Side-chain swaps in a minibinder against a 2'-5' RNA ligase family protein

The target was a 2'-5' RNA ligase family protein from bdelloid rotifers, or possibly a single domain of it. The site combined an exposed strand, a neighboring helix and the loops around them, with several phenylalanines among more polar residues.

Target sequence: MKLKEDILPFNHEFFIRVGQAFPLLNIFRVINEELQSCCNFNTFSSDNNRSNPIAEYPHLTVLDLRNAHFDYVEQFLNETKTYLPCLTELTVFYTNLRIATENFTREETRRNCAKVKQLFIVIPLVHSKDFYLYFPSL

Starting binder, 68 residues: HVPPARPRVDLGGFIFTAEVDGDELTITERVLPDANYPAFPEVEEEFLQRTIRMARDYAAARERAARQ

Folding the sequences together gives this model.
């Protein structure tokens, strides 16, 4: 069995088309229901930089990427790919936020985050034996 | 009331749904462990068009209900 490198179903053009189809979109949630720690899909699909158009979401205020694949986090936070002038609430997995912002130093991801007033960061729980002693009925 | 039509695509272990509620769009994706990963440009377009149609139908139904 062979896996293609472009395994993500939604690419940059898809998000451009969604922004055009829903010009008044206020809340956008992208949910990946696969929360398996043992299955890593290739997160470094970097061969789609031929497009100059930007996905525009001029009225989007709430973006929920808590379970989204890293490439979607990169798509939305990178100002060269997506324009989010009104974004005030962001939900995101911490590790994805750290990688996409290059430890909060990357200028290309700064602009879309600048007006965020409510940041909800999801951090994976690390389970130890002491944790289960405290919650023995789990 | 009008129940929303939910676009759904099942492609060899890839399951996609979309839900539109006014100004809110939720796209859900699930990848099963043994999924085959082909490229699906035609599926993406069909999924988008069905999602757009659902949004239009939902808005029209809400407007009709508000008049009655």
């Amino acid at each position: 069995m062979k896996l293609k490198e472009d395994i993500l179903p939604f690419n940059h053009e898809f998000f451009i088309r969604v922004g055009q189809a829903f010009p008044l979109l206020n809340i956008f949630r992208v949910i990946n229901e696969e929360l398996q720690s043992c299955c890593n899909f290739n997160t470094f699909s970097s061969d789609n930089n031929r497009s100059n158009p930007i996905a525009e979401y001029p009225h989007l205020t709430v973006l929920d990427l808590r379970n989204a694949h890293f490439d979607y986090v990169e798509q939305f936070l990178n100002e060269t790919k997506t324009y989010l002038p009104c974004l005030t609430e962001l939900t995101v997995f911490y590790t994805n936020l750290r990688i996409a912002t290059e430890n909060f130093t990357r200028e290309e991801t700064r602009r879309n985050c600048a007006k965020v007033k409510q940041l909800f960061i999801v951090i994976p729980l690390v389970h130890s034996k002491d944790f289960y002693l405290y919650f023995p009925s789990l | 009331h009008v129940p929303p039509a939910r676009p759904r695509v099942d492609l060899g272990g890839f399951i996609f749904t979309a839900e539109v509620d006014g100004d809110e769009l939720t796209i859900t994706e699930r990848v099963l462990p043994d999924a085959n990963y082909p490229a699906f440009p035609e599926v993406e377009e069909e999924f988008l068009q069905r999602t757009i149609r659902m949004a239009r139908d939902y808005a029209a139904a809400r407007e009709r209900a508000a008049r009655q």

Nothing here was measured at the bench: all structures and all verdicts on binding came from computation.

In the starting model, the binder's third strand paired backbone to backbone with the target from Ile27 to Glu33. The binder's helix lay across target Phe10, Phe14, Arg17 and Phe22. Each round applied one or two swaps to the template, meaning the best design so far, and was judged against it. Swaps always refer to binder residues.

Round 1. The swaps p.Leu11Arg/p.Glu19Val changed positions in the first and second strands, neither of which had a steady contact with the target. Together they were predicted to boost binding greatly, and both entered the template. The new residues made no steady contacts either, but along the third strand, binder Thr28 now met target Ile31, binder Glu29 hydrogen-bonded to target Asn32, and binder Arg30 rested against target Glu33. Valine suits strands and may have steadied the sheet, although neither swap was tested alone.

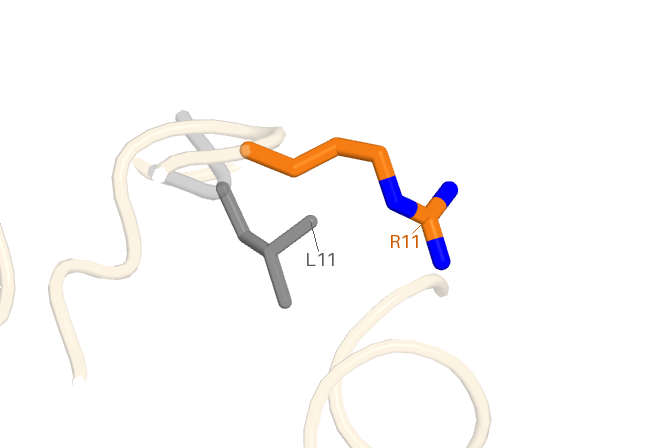
The p.Leu11Arg swap, with no target residue near enough to draw; close-ups show the old side chain in gray, the new one in orange and target residues in blue. The close-ups each come from a single predicted structure, whose polar contacts are dashed; the text counts only contacts that most of the models share.

Round 2. In the helix, p.Phe47Leu replaced a ring that lay against target Phe10 and Phe14. This was computed to be strongly unfavorable, and the template stood. The variant could not be placed on the target with confidence, so its contacts were unknown. Leucine is hydrophobic but smaller and not flat, and it probably could not replace the packing among aromatic rings.

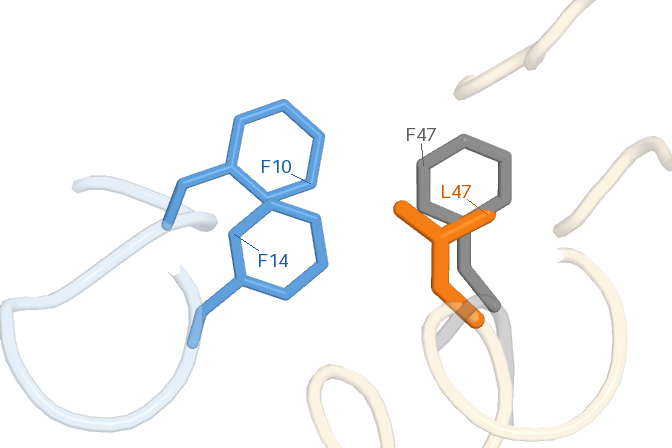
The p.Phe47Leu swap beside target Phe10 and Phe14.

Round 3. The pair p.Glu29Ala/p.Glu44Asp shortened two glutamates. Binder Glu29, in the third strand, paired with the backbone of target Ile31 and Glu33 and hydrogen-bonded to target Asn32 and Tyr72. Binder Glu44, in the helix, touched target Phe10 and Phe14 and hydrogen-bonded to the backbone of target Asn11. The combination was predicted to diminish binding sharply and was dropped. No reliable complex emerged. The shorter side chains may have fallen short of their polar partners, but the loss could not be assigned to either swap.

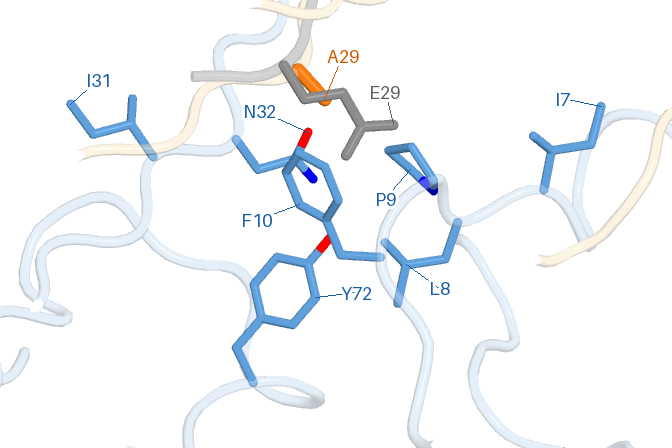
The p.Glu29Ala swap among target residues including Phe10, Ile31, Asn32 and Tyr72.

Round 4. With p.Leu25Phe, the change fell on a third-strand leucine that nestled against the target's Phe22, Leu25 and Phe28 and paired with the backbone of target Ile27 and Arg29. The result was computed to be highly unfavorable, so the leucine stayed. The model gave no trustworthy placement. A bulkier, rigid ring plausibly overfilled this hydrophobic hollow and disturbed the strand pairing beside it.

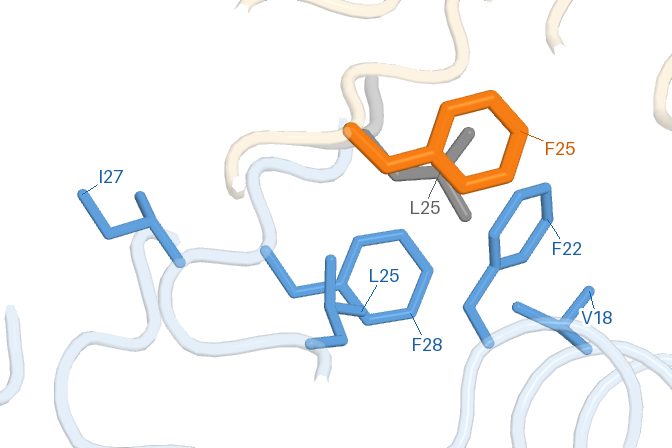
The binder's p.Leu25Phe swap with target Val18, Phe22, Leu25, Ile27 and Phe28.

Round 5. The swap p.Asp23Lys reversed a charge in the loop before the third strand, where the aspartate formed backbone hydrogen bonds with target Asn26 and Ile27. It was predicted to diminish binding greatly and was not kept. The binder's position became uncertain. Since the original bonds used the backbone, the side chain may have mattered indirectly: aspartate often stabilizes tight turns and could have held this one in shape for pairing.

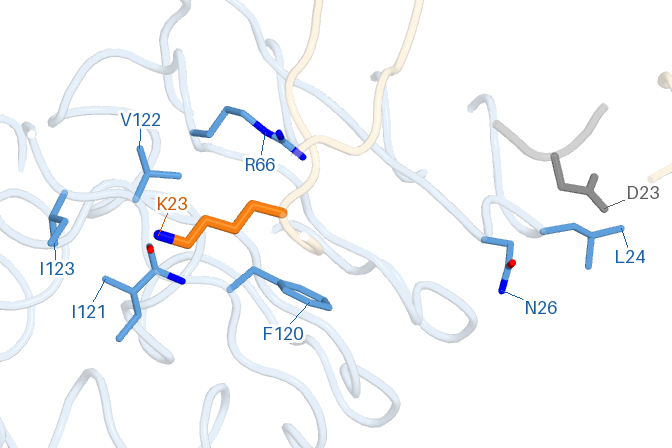
The p.Asp23Lys variant laid onto the earlier design's pose, near target residues including Leu24, Asn26 and Arg66.

Round 6. Adjacent helix residues changed in p.Glu44Asp/p.Glu45Tyr. Binder Glu44 touched target Phe10, Phe14 and the backbone of Asn11, while binder Glu45 formed a salt bridge with target Arg17. The pair was computed to be very unfavorable and was set aside. There was no dependable model of its contacts. Tyrosine cannot form a salt bridge, and aspartate has less reach than glutamate. Sharing p.Glu44Asp with round 3 made that swap a suspect, without isolating it.

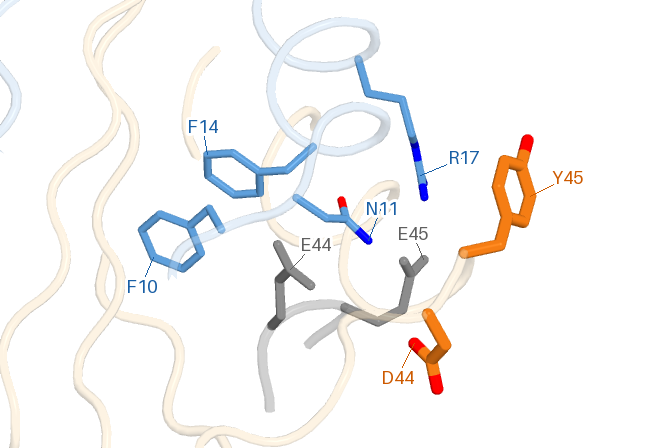
The p.Glu44Asp/p.Glu45Tyr variant laid onto the earlier design's pose, with target Phe10, Asn11, Phe14 and Arg17.

Round 7. On the second strand, p.Phe16Trp enlarged a ring that rested on target Phe10. The swap was predicted to diminish binding substantially, leaving the template unchanged. Tryptophan still reached target Phe10, but binder Val20 lost target Phe22, binder Val31 lost target Ile7, and binder Glu29 lost its hydrogen bond to target Asn32. The larger ring may have kept its own contact by nudging the sheet out of position.

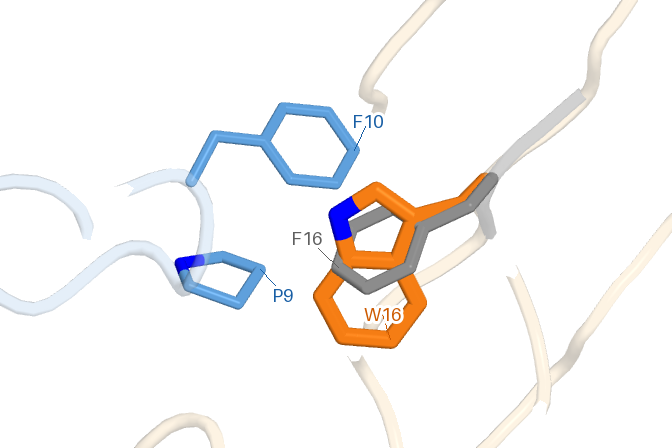
The p.Phe16Trp swap next to target Pro9 and Phe10.

Round 8. The swap p.Asp23Glu kept the charge but lengthened the loop residue whose backbone bonded to target Asn26 and Ile27. It was computed to be strongly unfavorable and was discarded. As with lysine, no convincing bound arrangement appeared. Negative charge alone was evidently not enough, which pointed toward aspartate's short length or its preference for turns.

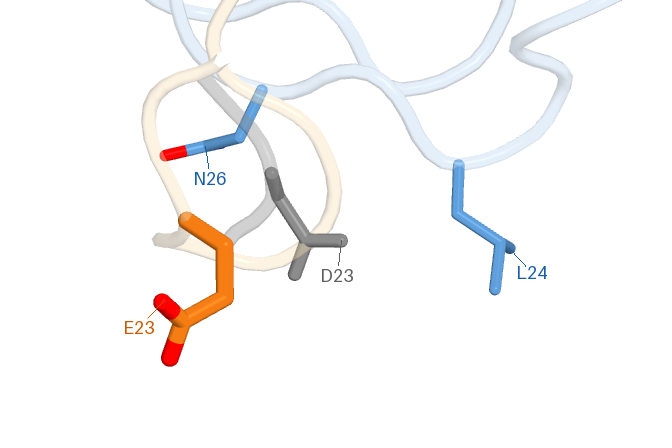
The p.Asp23Glu variant laid onto the earlier design's pose, beside target Leu24 and Asn26.

Round 9. An amide replaced an acid in p.Glu29Gln, at the strand position bonded to target Ile31, Asn32, Glu33 and Tyr72. This was predicted to boost binding, and it joined the template. Glutamine kept those bonds, added one to the backbone of target Leu8 and lay against target Phe10. Elsewhere, binder Arg30 gained a salt bridge with target Glu34, and binder Ile52 shifted from target Ala21 to Arg17. Unlike charged glutamate, glutamine can donate a side-chain hydrogen bond to a backbone carbonyl, and its neutrality probably suited the nearby ring.

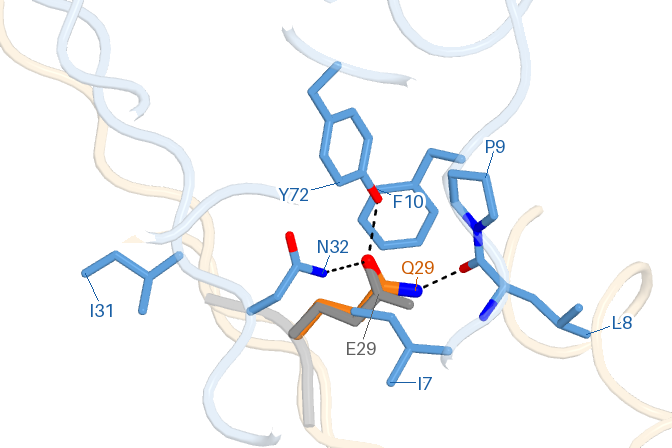
The p.Glu29Gln swap among target residues including Leu8, Phe10, Asn32 and Tyr72.

Round 10. The swaps p.Val20Leu/p.Leu48Phe enlarged a second-strand residue touching target Phe22 and a helix residue touching target Phe14 and Arg17. They were computed to be unfavorable and were not carried forward. Both new residues kept those partners, and binder Phe48 also reached target Val18. Binder Ile52, however, moved from target Arg17 back to Ala21, which binder Ala55 no longer touched. Extra bulk at either position may have altered how the helix sat, outweighing the added contact.

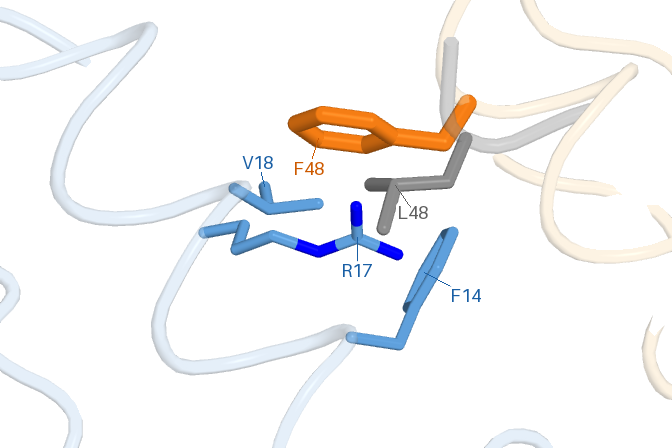
The p.Leu48Phe swap with target Phe14, Arg17 and Val18.

Round 11. In a loop, p.Asn36Asp added a charge where the asparagine had no lasting contact with the target. Predicted binding was essentially unchanged, and the template was retained. The aspartate found no partner either, although binder Asp23 now leaned on target Asn26. Position 36 probably lay too far from the interface for this change to matter.

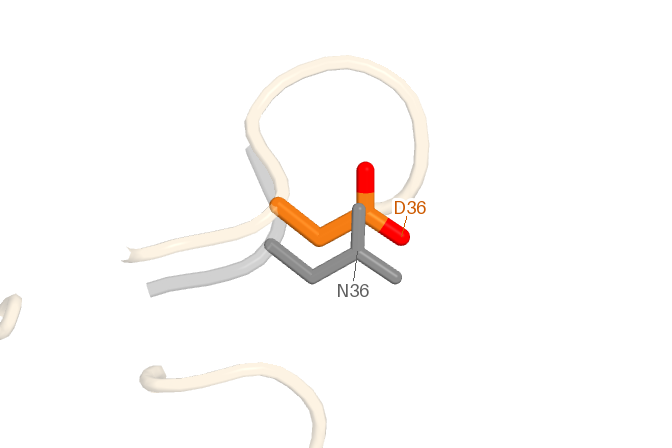
The p.Asn36Asp swap, with no target residue close enough to show.

Round 12. The pair p.Tyr37Arg/p.Glu44His altered the helix, where binder Tyr37 touched target Leu8 and binder Glu44 met target Phe10 and the backbone of Asn11. The effect was computed to be about neutral, and neither swap was adopted. Arginine lay against target Asp6 and hydrogen-bonded to its backbone, while histidine did the same with target Leu8 and also touched Phe10. Further contacts formed with target Asp6 and Ile7, but the third strand lost some with target Arg29, Asn32 and Glu34. The gains and losses seemed to cancel.

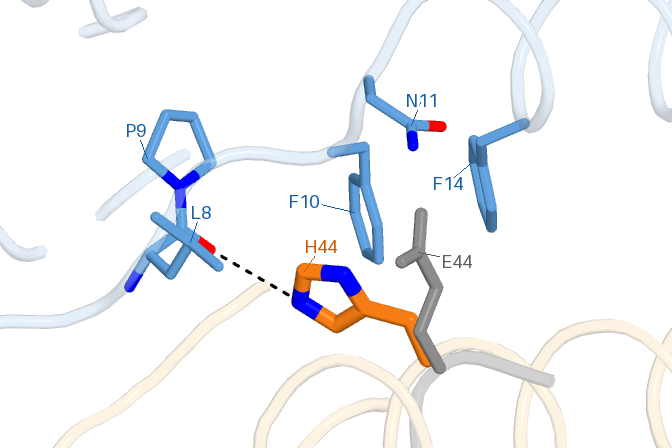
The p.Glu44His swap with target Leu8, Pro9, Phe10, Asn11 and Phe14.

Round 13. In the first strand, p.Pro7Ala replaced a proline that had no steady target contact. The swap was computed to be favorable and became part of the template. Alanine also stayed off the target, while binder Met54 gained a contact with target Phe22. The contacts explained little here. Proline lacks a backbone amide hydrogen and fits poorly in many strands, so its removal may have helped the fold settle.

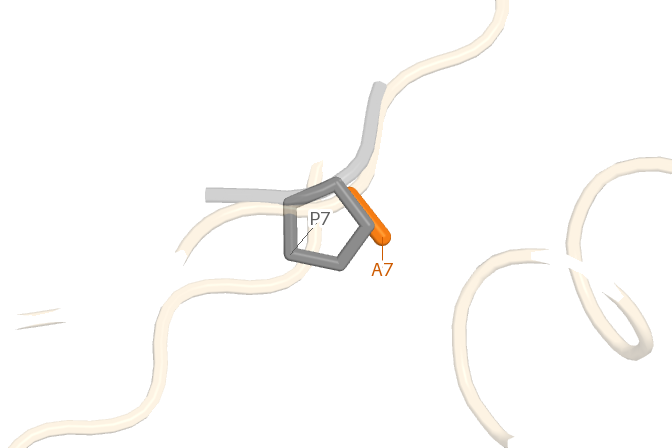
The p.Pro7Ala swap, with no target residue within drawing range.

Round 14. The swaps p.Asp23Trp/p.Ile52Glu changed the loop residue bonded to target Asn26 and Ile27 and a helix residue resting on target Arg17. They were predicted to diminish binding severely, and the template stood. The complex could not be modelled with confidence. Losing the aspartate might have sufficed, given rounds 5 and 8, so the effect of glutamate at position 52 remained unknown.

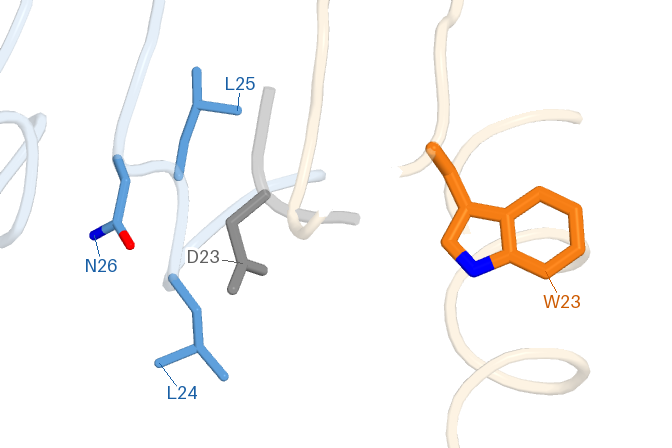
The p.Asp23Trp swap, with the variant laid onto the earlier design's pose near target Leu24, Leu25 and Asn26.

Round 15. Two methionines arrived with p.Gln29Met/p.Ala55Met. Besides its strand pairing, binder Gln29 touched target Phe10 and hydrogen-bonded to target Leu8, Asn32 and Tyr72, while binder Ala55, in the helix, sat against target Ala21 and Phe22. This pair was computed to be highly unfavorable and was dropped. Binder Met29 kept the pairing and touched target Phe10 and Tyr72, but lost the other hydrogen bonds. Binder Met55 met target Val18 and Phe22, and binder Met54 lost its contact with the latter. Binder Glu45 and Ile52 regained target Arg17 and Ala21, respectively. Missing polar bonds, crowding along the helix or both could have been responsible.

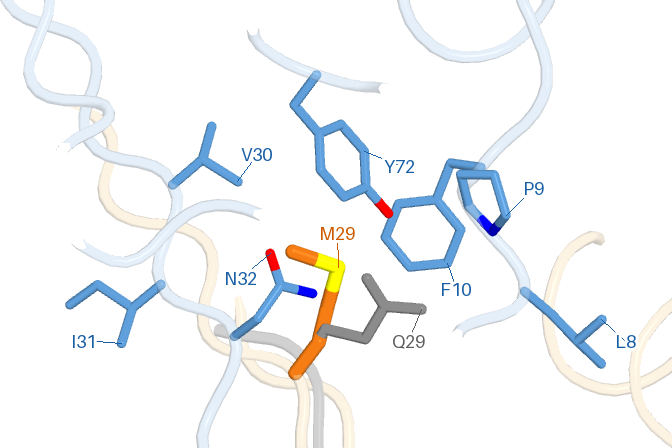
The p.Gln29Met swap among target residues including Leu8, Phe10, Asn32 and Tyr72.

Round 16. The swap p.Asp23Lys was applied to the updated template, whose aspartate leaned on target Asn26 and paired with the backbone of target Asn26 and Ile27. It was again predicted to diminish binding greatly and was not kept. No reliable placement was found, suggesting that the gains elsewhere had not relaxed this loop's requirements.

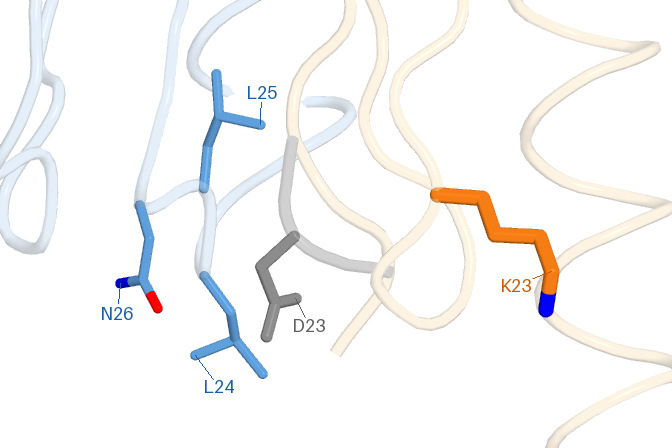
The p.Asp23Lys variant laid onto the earlier design's pose, beside target Leu24, Leu25 and Asn26.

The best design overall was the template from round 13, carrying p.Pro7Ala/p.Leu11Arg/p.Glu19Val/p.Glu29Gln. Its interface was modelled with confidence, and it was predicted to bind far better than the starting design.

Final sequence: HVPPARARVDRGGFIFTAVVDGDELTITQRVLPDANYPAFPEVEEEFLQRTIRMARDYAAARERAARQ

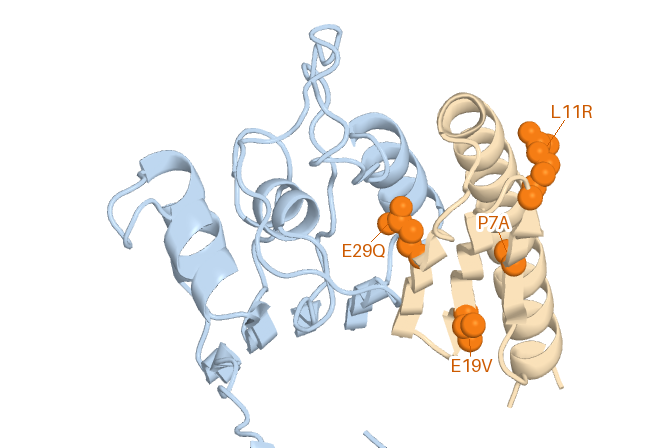
The whole final complex, with the target in pale blue, the binder in pale orange and the side chains that differ from the start as orange spheres.

Against this target, the predictions favored a binder that paired its backbone with the target's strand through binder positions 23 to 29. They preferred aspartate at 23 to lysine or glutamate, and leucine at 25 to phenylalanine. At 29 they favored glutamine, a neutral hydrogen-bonding residue within reach of target Leu8, Asn32 and Tyr72. Binder Ile27 against target Phe14 and Phe28, and the salt bridges from binder Glu24 and Arg30 to target Arg29 and Glu34, also belonged to the modelled interface but were never varied.

Beside the strand, the predictions favored closely fitted hydrophobic cover for the target's phenylalanines, with phenylalanine at binder positions 16 and 47. Paired swaps gave less certain support for keeping binder Val20, Leu48 and Ala55 at their original size and for avoiding aspartate at 44. Overall, the models argued against adding bulk to this face, shrinking the ring at 47 or replacing the aspartate at 23, and they favored strand-friendly changes away from the interface that may have supported the binding edge.